# Minibinder variants against NADH-quinone oxidoreductase from Pectinatus

A leucine in a loop near the target's C-terminus stood out at this site, with side chains from two helices of the starting binder gathered around it. The target was NADH-quinone oxidoreductase from Pectinatus, possibly a single domain of it, and the binder was a helical protein of 72 residues.

Target sequence: MKRSYVTLEILEQIQAACSAKIEFDKTLAKPPLLFKQGDFLAFMQMLKDKYNFIMLSNVTAVDYPECFEVIYHLTAIEDYKEIIIKFPVEKNKPQLPSVTEIWPAADFQEREQFDLMGIIFTGHPNLKRILLPDDFSGYPLRKDF

Starting binder: GEEMRRKIRSLINKIDKELGDDDEVVDYIVEEADGDPAIALALILRFYKMKQGKVEFEIVLKIRKLVEEIYS

Predicted complex (target, then binder):
Amino acid sequence: MKRSYVTLEILEQIQAACSAKIEFDKTLAKPPLLFKQGDFLAFMQMLKDKYNFIMLSNVTAVDYPECFEVIYHLTAIEDYKEIIIKFPVEKNKPQLPSVTEIWPAADFQEREQFDLMGIIFTGHPNLKRILLPDDFSGYPLRKDF
Amino acid sequence: GEEMRRKIRSLINKIDKELGDDDEVVDYIVEEADGDPAIALALILRFYKMKQGKVEFEIVLKIRKLVEEIYS
């Protein structure tokens, strides 16, 4: 079963329907929605409830010079449409709300990004290391490690 | 494609030859990551931990370096 990316029409509908500020580059083949401002959990809940993105495939993070960027891959099961969400966090306060109450599948993947990058998912029920030993010091996927 | 598959297999073979020779693992990583180095890195670490039972920080750093080389 092949996944395909949502259409530009759907991206525009999502952008217009939410109160959050969302940006994307229409020239890309698979434009991610870049979260800029607003209620992140309400936006993510809308993606599940209104647009049927019931499967969270991946939670990852990247260390850029100016920020960490948390990346979500979501899939709508009925038509196998995919969407990518990007959330930039400040490196000196790298936190954002956990989406575990929306997608329980986020549980271990948020723990992976906490473990390797030191990103705090606020409200996660058990945010502990899952790959590295409990007493390991530091975050080895950060470029300053 | 076929070029990325060869690169991912070669990377994984440097950390675990049995894992890199597993075509199902390599194909899954290539398809799921779809050109995203952060996903590729996460998937390689997950498969490595599933097989070895543990992940040393040196392995994390080695995989990070190799993924950066593939996607540079």

Every structure was predicted, and every effect rests on a model's rating of the interface, not on measurement.

That leucine, target L141, lay in a largely nonpolar patch with L116, F136, P140 and F145, covered mainly by binder helix 5. Helix 4 crossed the target's strand residues N58, T60 and H73, while binder E32 and D34 formed salt bridges with target R3 and K30. Each mutant was made from, and ranked against, the best design at that point, called the incumbent.

## Helices 4 and 5 around target L141

The first mutant, V60D, changed a helix 5 valine that rested against target L116, P140 and L141. Predicted binding was greatly reduced. The model could not place the mutant with confidence, probably because a carboxylate is costly to bury among nonpolar side chains.

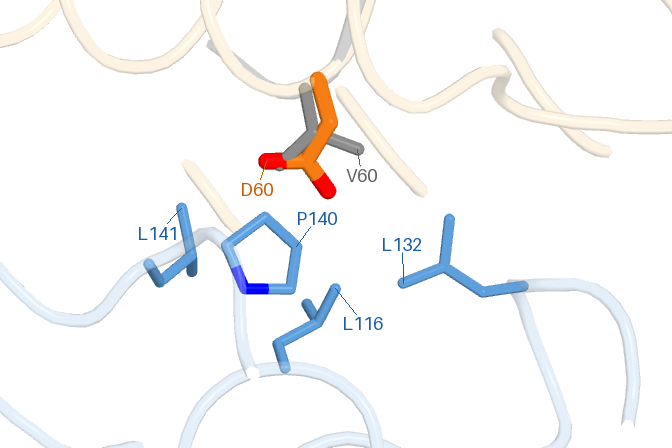
V60D laid onto the earlier design's pose, with the old side chain in gray, the new one in orange, and target L116, L132, P140 and L141 in blue. Here and below, any dashes link polar atoms that lie close in one sampled model; the discussion ignores those that don't recur across predictions.

One turn along, binder R64 hydrogen-bonded to the backbone of target P140 and R142 and leaned on L141. R64L was predicted to be harmful, and no reliable binding arrangement emerged. Leucine offers nonpolar bulk but no side-chain donor, so the loop's backbone probably lost a partner.

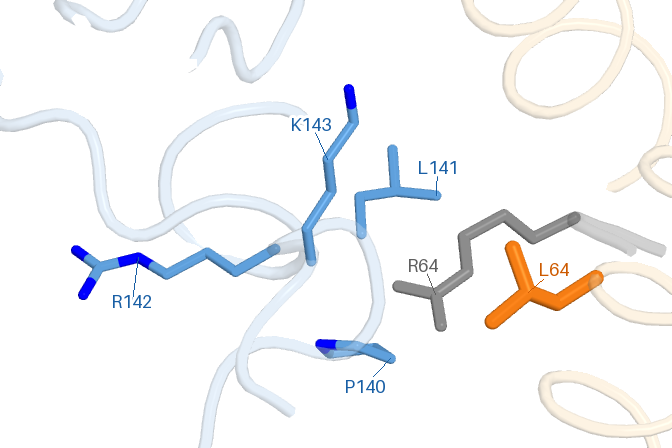
R64L beside target P140, L141, R142 and K143.

L41A, A42K and R64K came together. Binder L41 had touched target L141, A42 had no consistent partner, and R64 held the loop backbone. The modelled interface improved, and this mutant became the incumbent. A41 made no steady contact, and K64 kept L141 and the bond to R142. K42 lay against target T60 and hydrogen-bonded to N58, Q109 and the backbone of V59. That network is a plausible source of the gain, although no edit was tested alone.

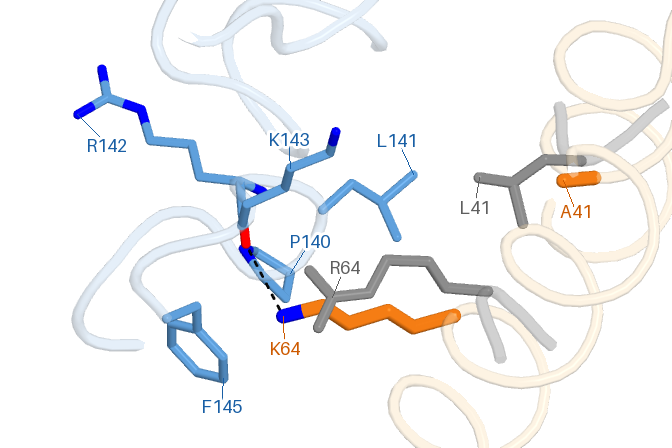
R64K and L41A with target P140, L141, R142, K143 and F145.

## The flanks at binder loop 4–5 and helix 3

V55S altered the loop between binder helices 4 and 5, where the valine met target L132. By the model, the mutant was far less likely to bind. Its placement was uncertain, and a small polar serine presumably covered the target leucine poorly.

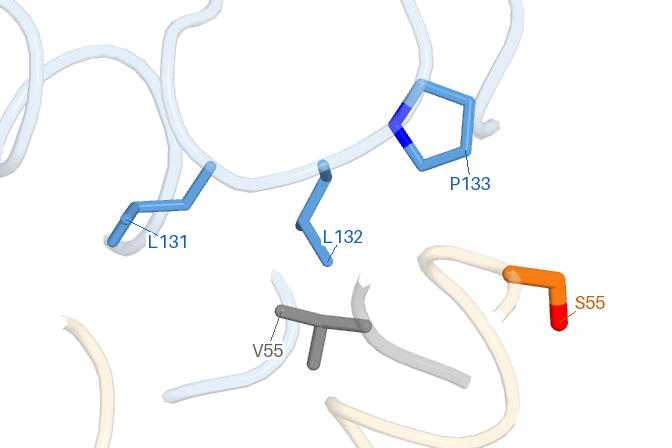
V55S overlaid on the earlier design's pose, near target L131, L132 and P133.

In helix 3, E32M replaced the glutamate that paired with target R3 and hydrogen-bonded to N58. The modelled interface deteriorated. Methionine settled against target S57, binder E31 took over the salt bridge, and binder R46 reached target Q109. Meanwhile binder I39 lost target H73, and K42 lost its bond to Q109. The neighbouring glutamate seems to have been an incomplete substitute.

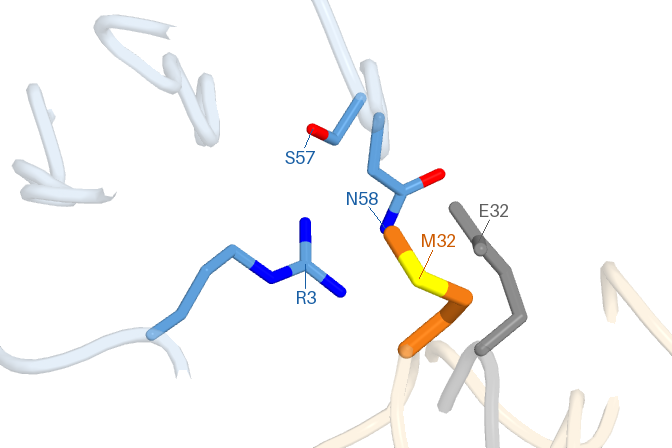
E32M with target R3, S57 and N58.

V55L lengthened the binder loop valine that touched target L132. Predicted binding was improved, and the edit was carried forward. Leucine contacted both target L131 and L132. Taken with the serine result, this suggests that the position rewarded nonpolar coverage of the two leucines.

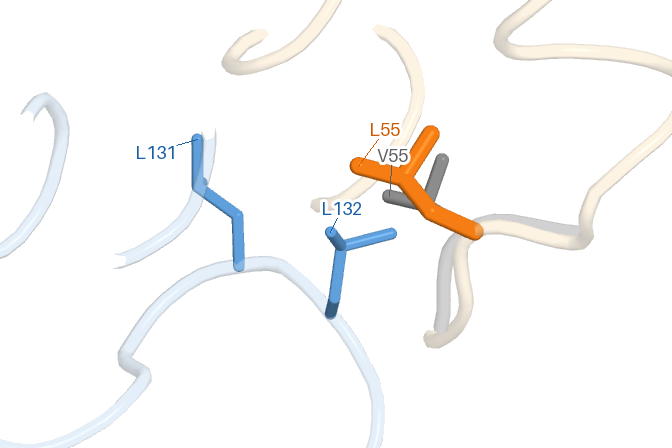
V55L next to target L131 and L132.

## Along the binder's helices

Binder L45, in helix 4, sat against target L116 before the edit L45V. This was predicted to be very harmful, and the model found no dependable placement. Valine has a shorter reach, and its branching near the backbone suits a helix less well. Either could have contributed.

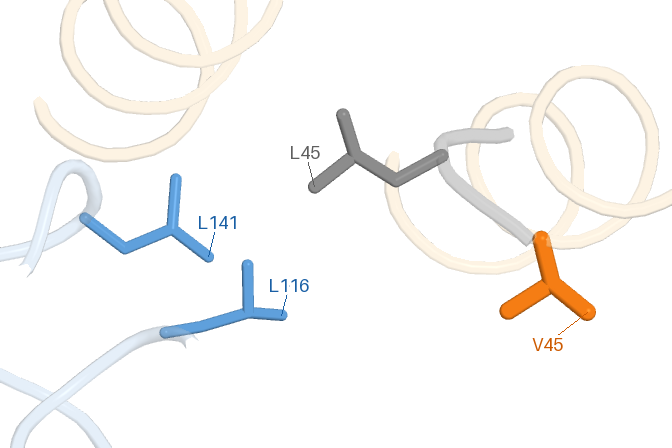
L45V laid onto the earlier design's pose, with target L116 and L141.

E68P changed a helix 5 residue that had no lasting contact with the target. Predicted binding fell sharply, leaving the bound arrangement uncertain. Proline lacks the backbone amide hydrogen that a helix uses, so it probably disturbed the helix carrying binder V60, L61 and K64.

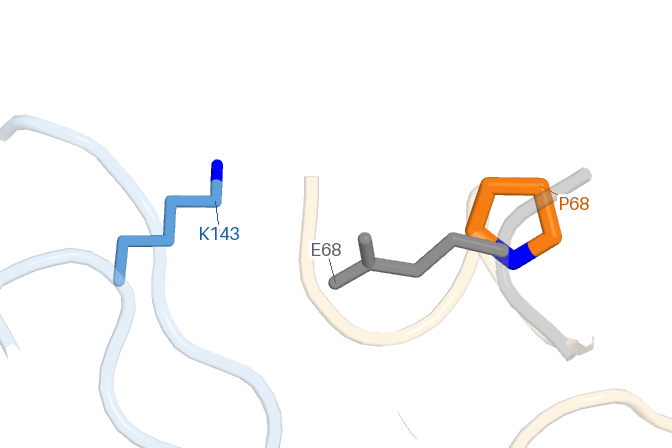
E68P with target K143.

K42Q replaced the binder lysine that bonded to target N58, Q109 and the V59 backbone while lying against T60 and E112. The model judged this mutant less likely to bind. Glutamine kept the V59 bond and made others to T60 and E112, but those to N58 and Q109 disappeared, and binder A38 left T60. Lysine's length and positive charge may have fitted this polar pocket better.

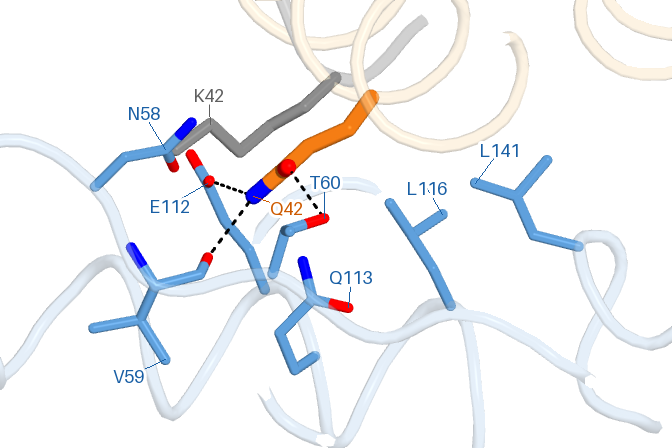
K42Q among target N58, V59, T60, E112, Q113, L116 and L141.

I12L fell in binder helix 1, where the isoleucine made no steady contact with the target. Predicted binding was greatly improved, and the mutant took over as incumbent. Leucine made no such contact either, so the contacts do not explain the gain. Better packing or helix stability within the binder is one possibility.

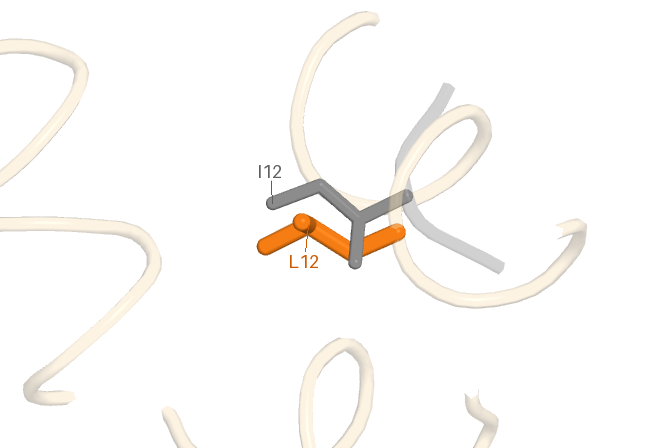
I12L in the binder, with no target residue near enough to be drawn.

## Binder position 39 on the target's strands

Binder I39, in helix 4, nestled against target N58, T60 and H73. With I39Y, the modelled interface deteriorated severely. Tyrosine retained N58 and T60 but not H73, while binder E32 lost its bond to N58 and A38 lost T60. Binder A41 gained target L141, and K42 formed a salt bridge with target E112. The large ring may have shifted how the helix was seated.

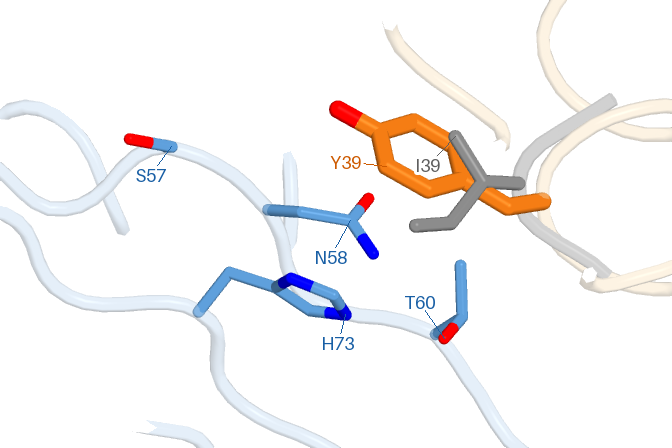
I39Y with target S57, N58, T60 and H73.

The next mutant combined D22N, I39V and L55V. Binder D22 lay in a loop without a steady target partner, I39 covered the strands, and L55 spanned target L131 and L132. The combination was much less likely to bind, by the model. N22 remained unengaged, V39 reached only T60, and V55 only L132. Binder L45 also lost target L141, and K49 lost its bond to the L131 backbone. Valine had already ranked below leucine at position 55, so that reversal probably contributed, but the shares cannot be separated.

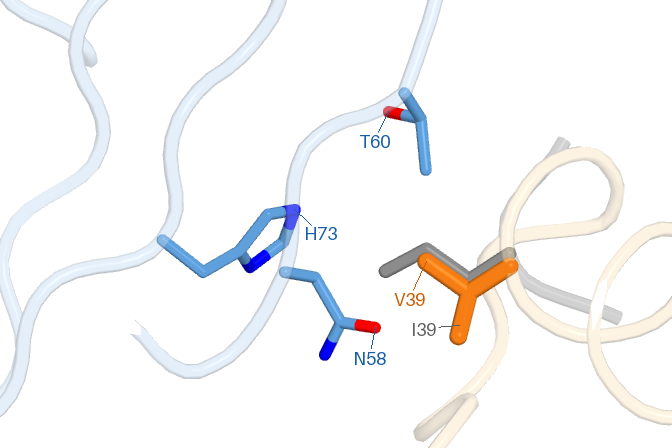
I39V beside target N58, T60 and H73.

I39H put a polar ring in place of the same isoleucine on target N58, T60 and H73. Predicted binding was reduced. Histidine touched and hydrogen-bonded to N58 alone. The surrounding changes seen with tyrosine recurred, and binder K42 also stopped resting on T60. Across these substitutions, isoleucine's size and aliphatic shape appeared the best match for the strand surface.

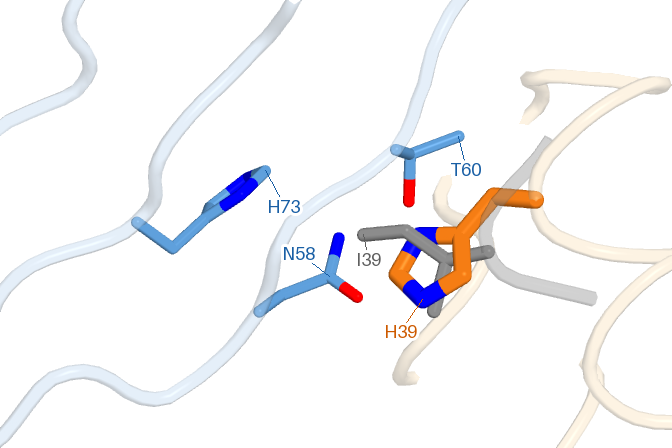
I39H with target N58, T60 and H73.

## The aromatic edge and the polar contacts of helix 4

F57S removed a helix 5 ring that lay against target F136 and F145. The edit was predicted to be roughly harmless, and the incumbent stayed. Serine still touched F136, although the F145 contact went, as did that of binder L55 with target L132. The aromatic contact apparently contributed less than its size suggested.

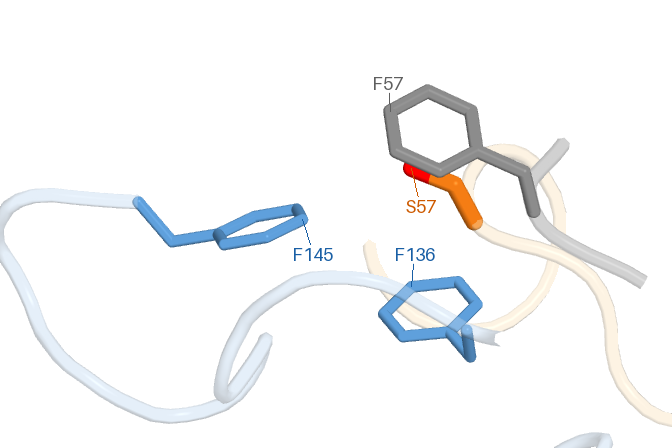
F57S near target F136 and F145.

K42D reversed the charge of the binder lysine held among target N58, V59, T60, Q109 and E112. The modelled interface deteriorated greatly, and no trustworthy complex was obtained. Aspartate is short, cannot donate lysine's hydrogen bonds, and would probably be repelled by E112. This fits the milder penalty for neutral glutamine.

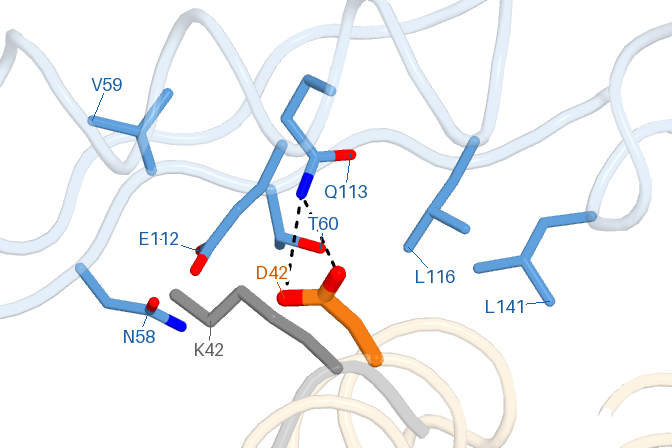
K42D among target N58, V59, T60, E112, Q113, L116 and L141.

Further along helix 4, K49A trimmed a lysine that bonded to the backbone of target I130 and L131 and lay along L131. The model predicted it to be harmful. Alanine only grazed L131. Binder R46 gained target F108, and L55 formed a backbone-to-backbone bond with L131, but these seemingly did not make up for the lysine.

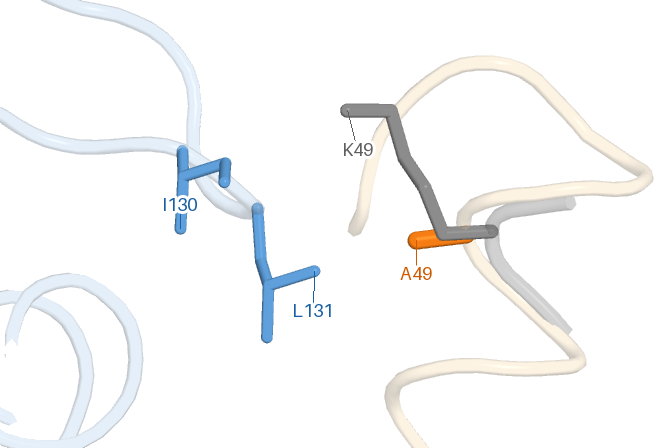
K49A with target I130 and L131.

## The rim at binder positions 36 and 57

D36I changed a binder loop aspartate that only brushed target H73. By the model this mutant was more likely to bind, and it became the incumbent. Isoleucine lightly touched target V62 and I71, binder A41 gained target L141, and K42 bonded to T60. A nonpolar side chain may have suited this edge better than a charge. Binder E32 lost its bond to target N58, A38 lost T60, and I39 lost H73. Similar losses had accompanied I39Y and I39H, so they probably do not explain those results on their own.

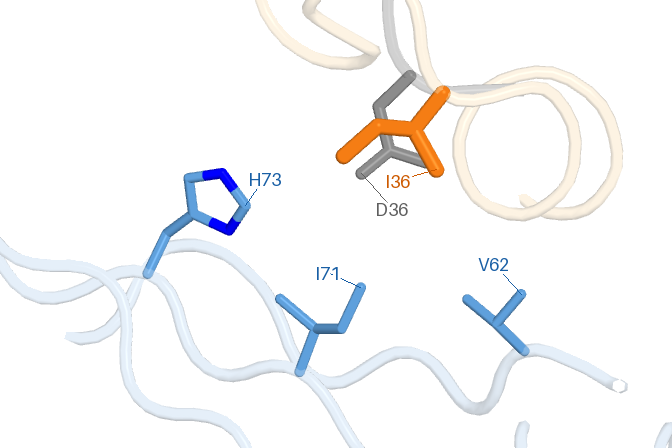
D36I beside target V62, I71 and H73.

F57W enlarged the binder ring that faced target F136 and F145. Predicted binding was essentially unchanged, and phenylalanine was retained. Tryptophan touched the same partners. Together with the serine mutant, this pointed to a position tolerant of very different sizes.

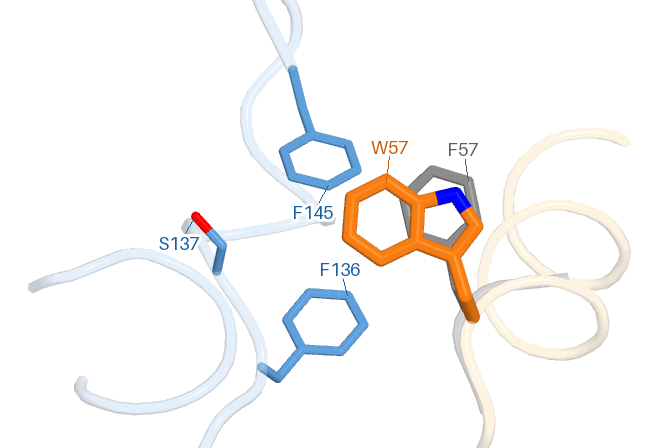
F57W with target F136, S137 and F145.

## The interface as a whole

The best design carried I12L, D36I, L41A, A42K, V55L and R64K. Its predicted binding was far better than that of the start, and its interface was modelled with confidence.

Final binder: GEEMRRKIRSLLNKIDKELGDDDEVVDYIVEEADGIPAIAAKLILRFYKMKQGKLEFEIVLKIKKLVEEIYS

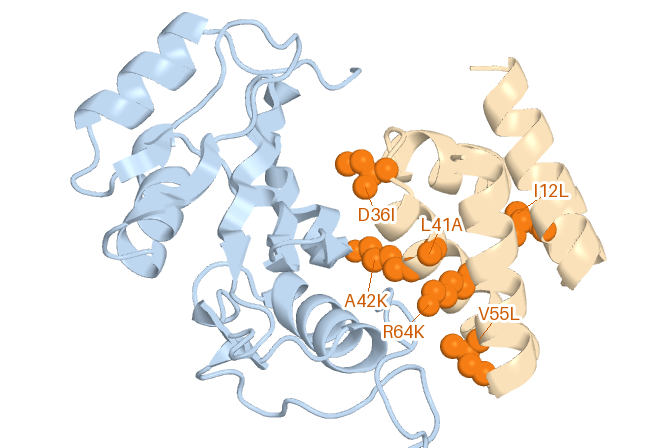
The whole final complex, with the target in pale blue, the binder in pale orange, and side chains that differ from the start as orange spheres.

The predictions favored a binder with well-fitted aliphatic side chains: isoleucine at 39 on target N58 and T60, leucine at 45 on L116 and L141, leucine at 55 across L131 and L132, and valine at 60 against P140. They also preferred isoleucine to aspartate at binder position 36 and, away from the interface, leucine to isoleucine at 12. Position 57 accepted both serine and tryptophan.

Around these, the model favored long, positively charged hydrogen-bond donors. Binder K42 served the pocket of target N58, V59, T60 and Q109, K49 held the backbone of I130 and L131, and K64 held that of P140 and R142 in the final complex. Glutamate was preferred to methionine at binder position 32, opposite target R3, while the salt bridge from binder D34 to target K30 persisted untested.

The binder changes to avoid, by these predictions, were aspartate at 42 or 60, loss of the basic side chain at 42, 49 or 64, smaller residues at 45 or 55, rings at 39, and proline within helix 5.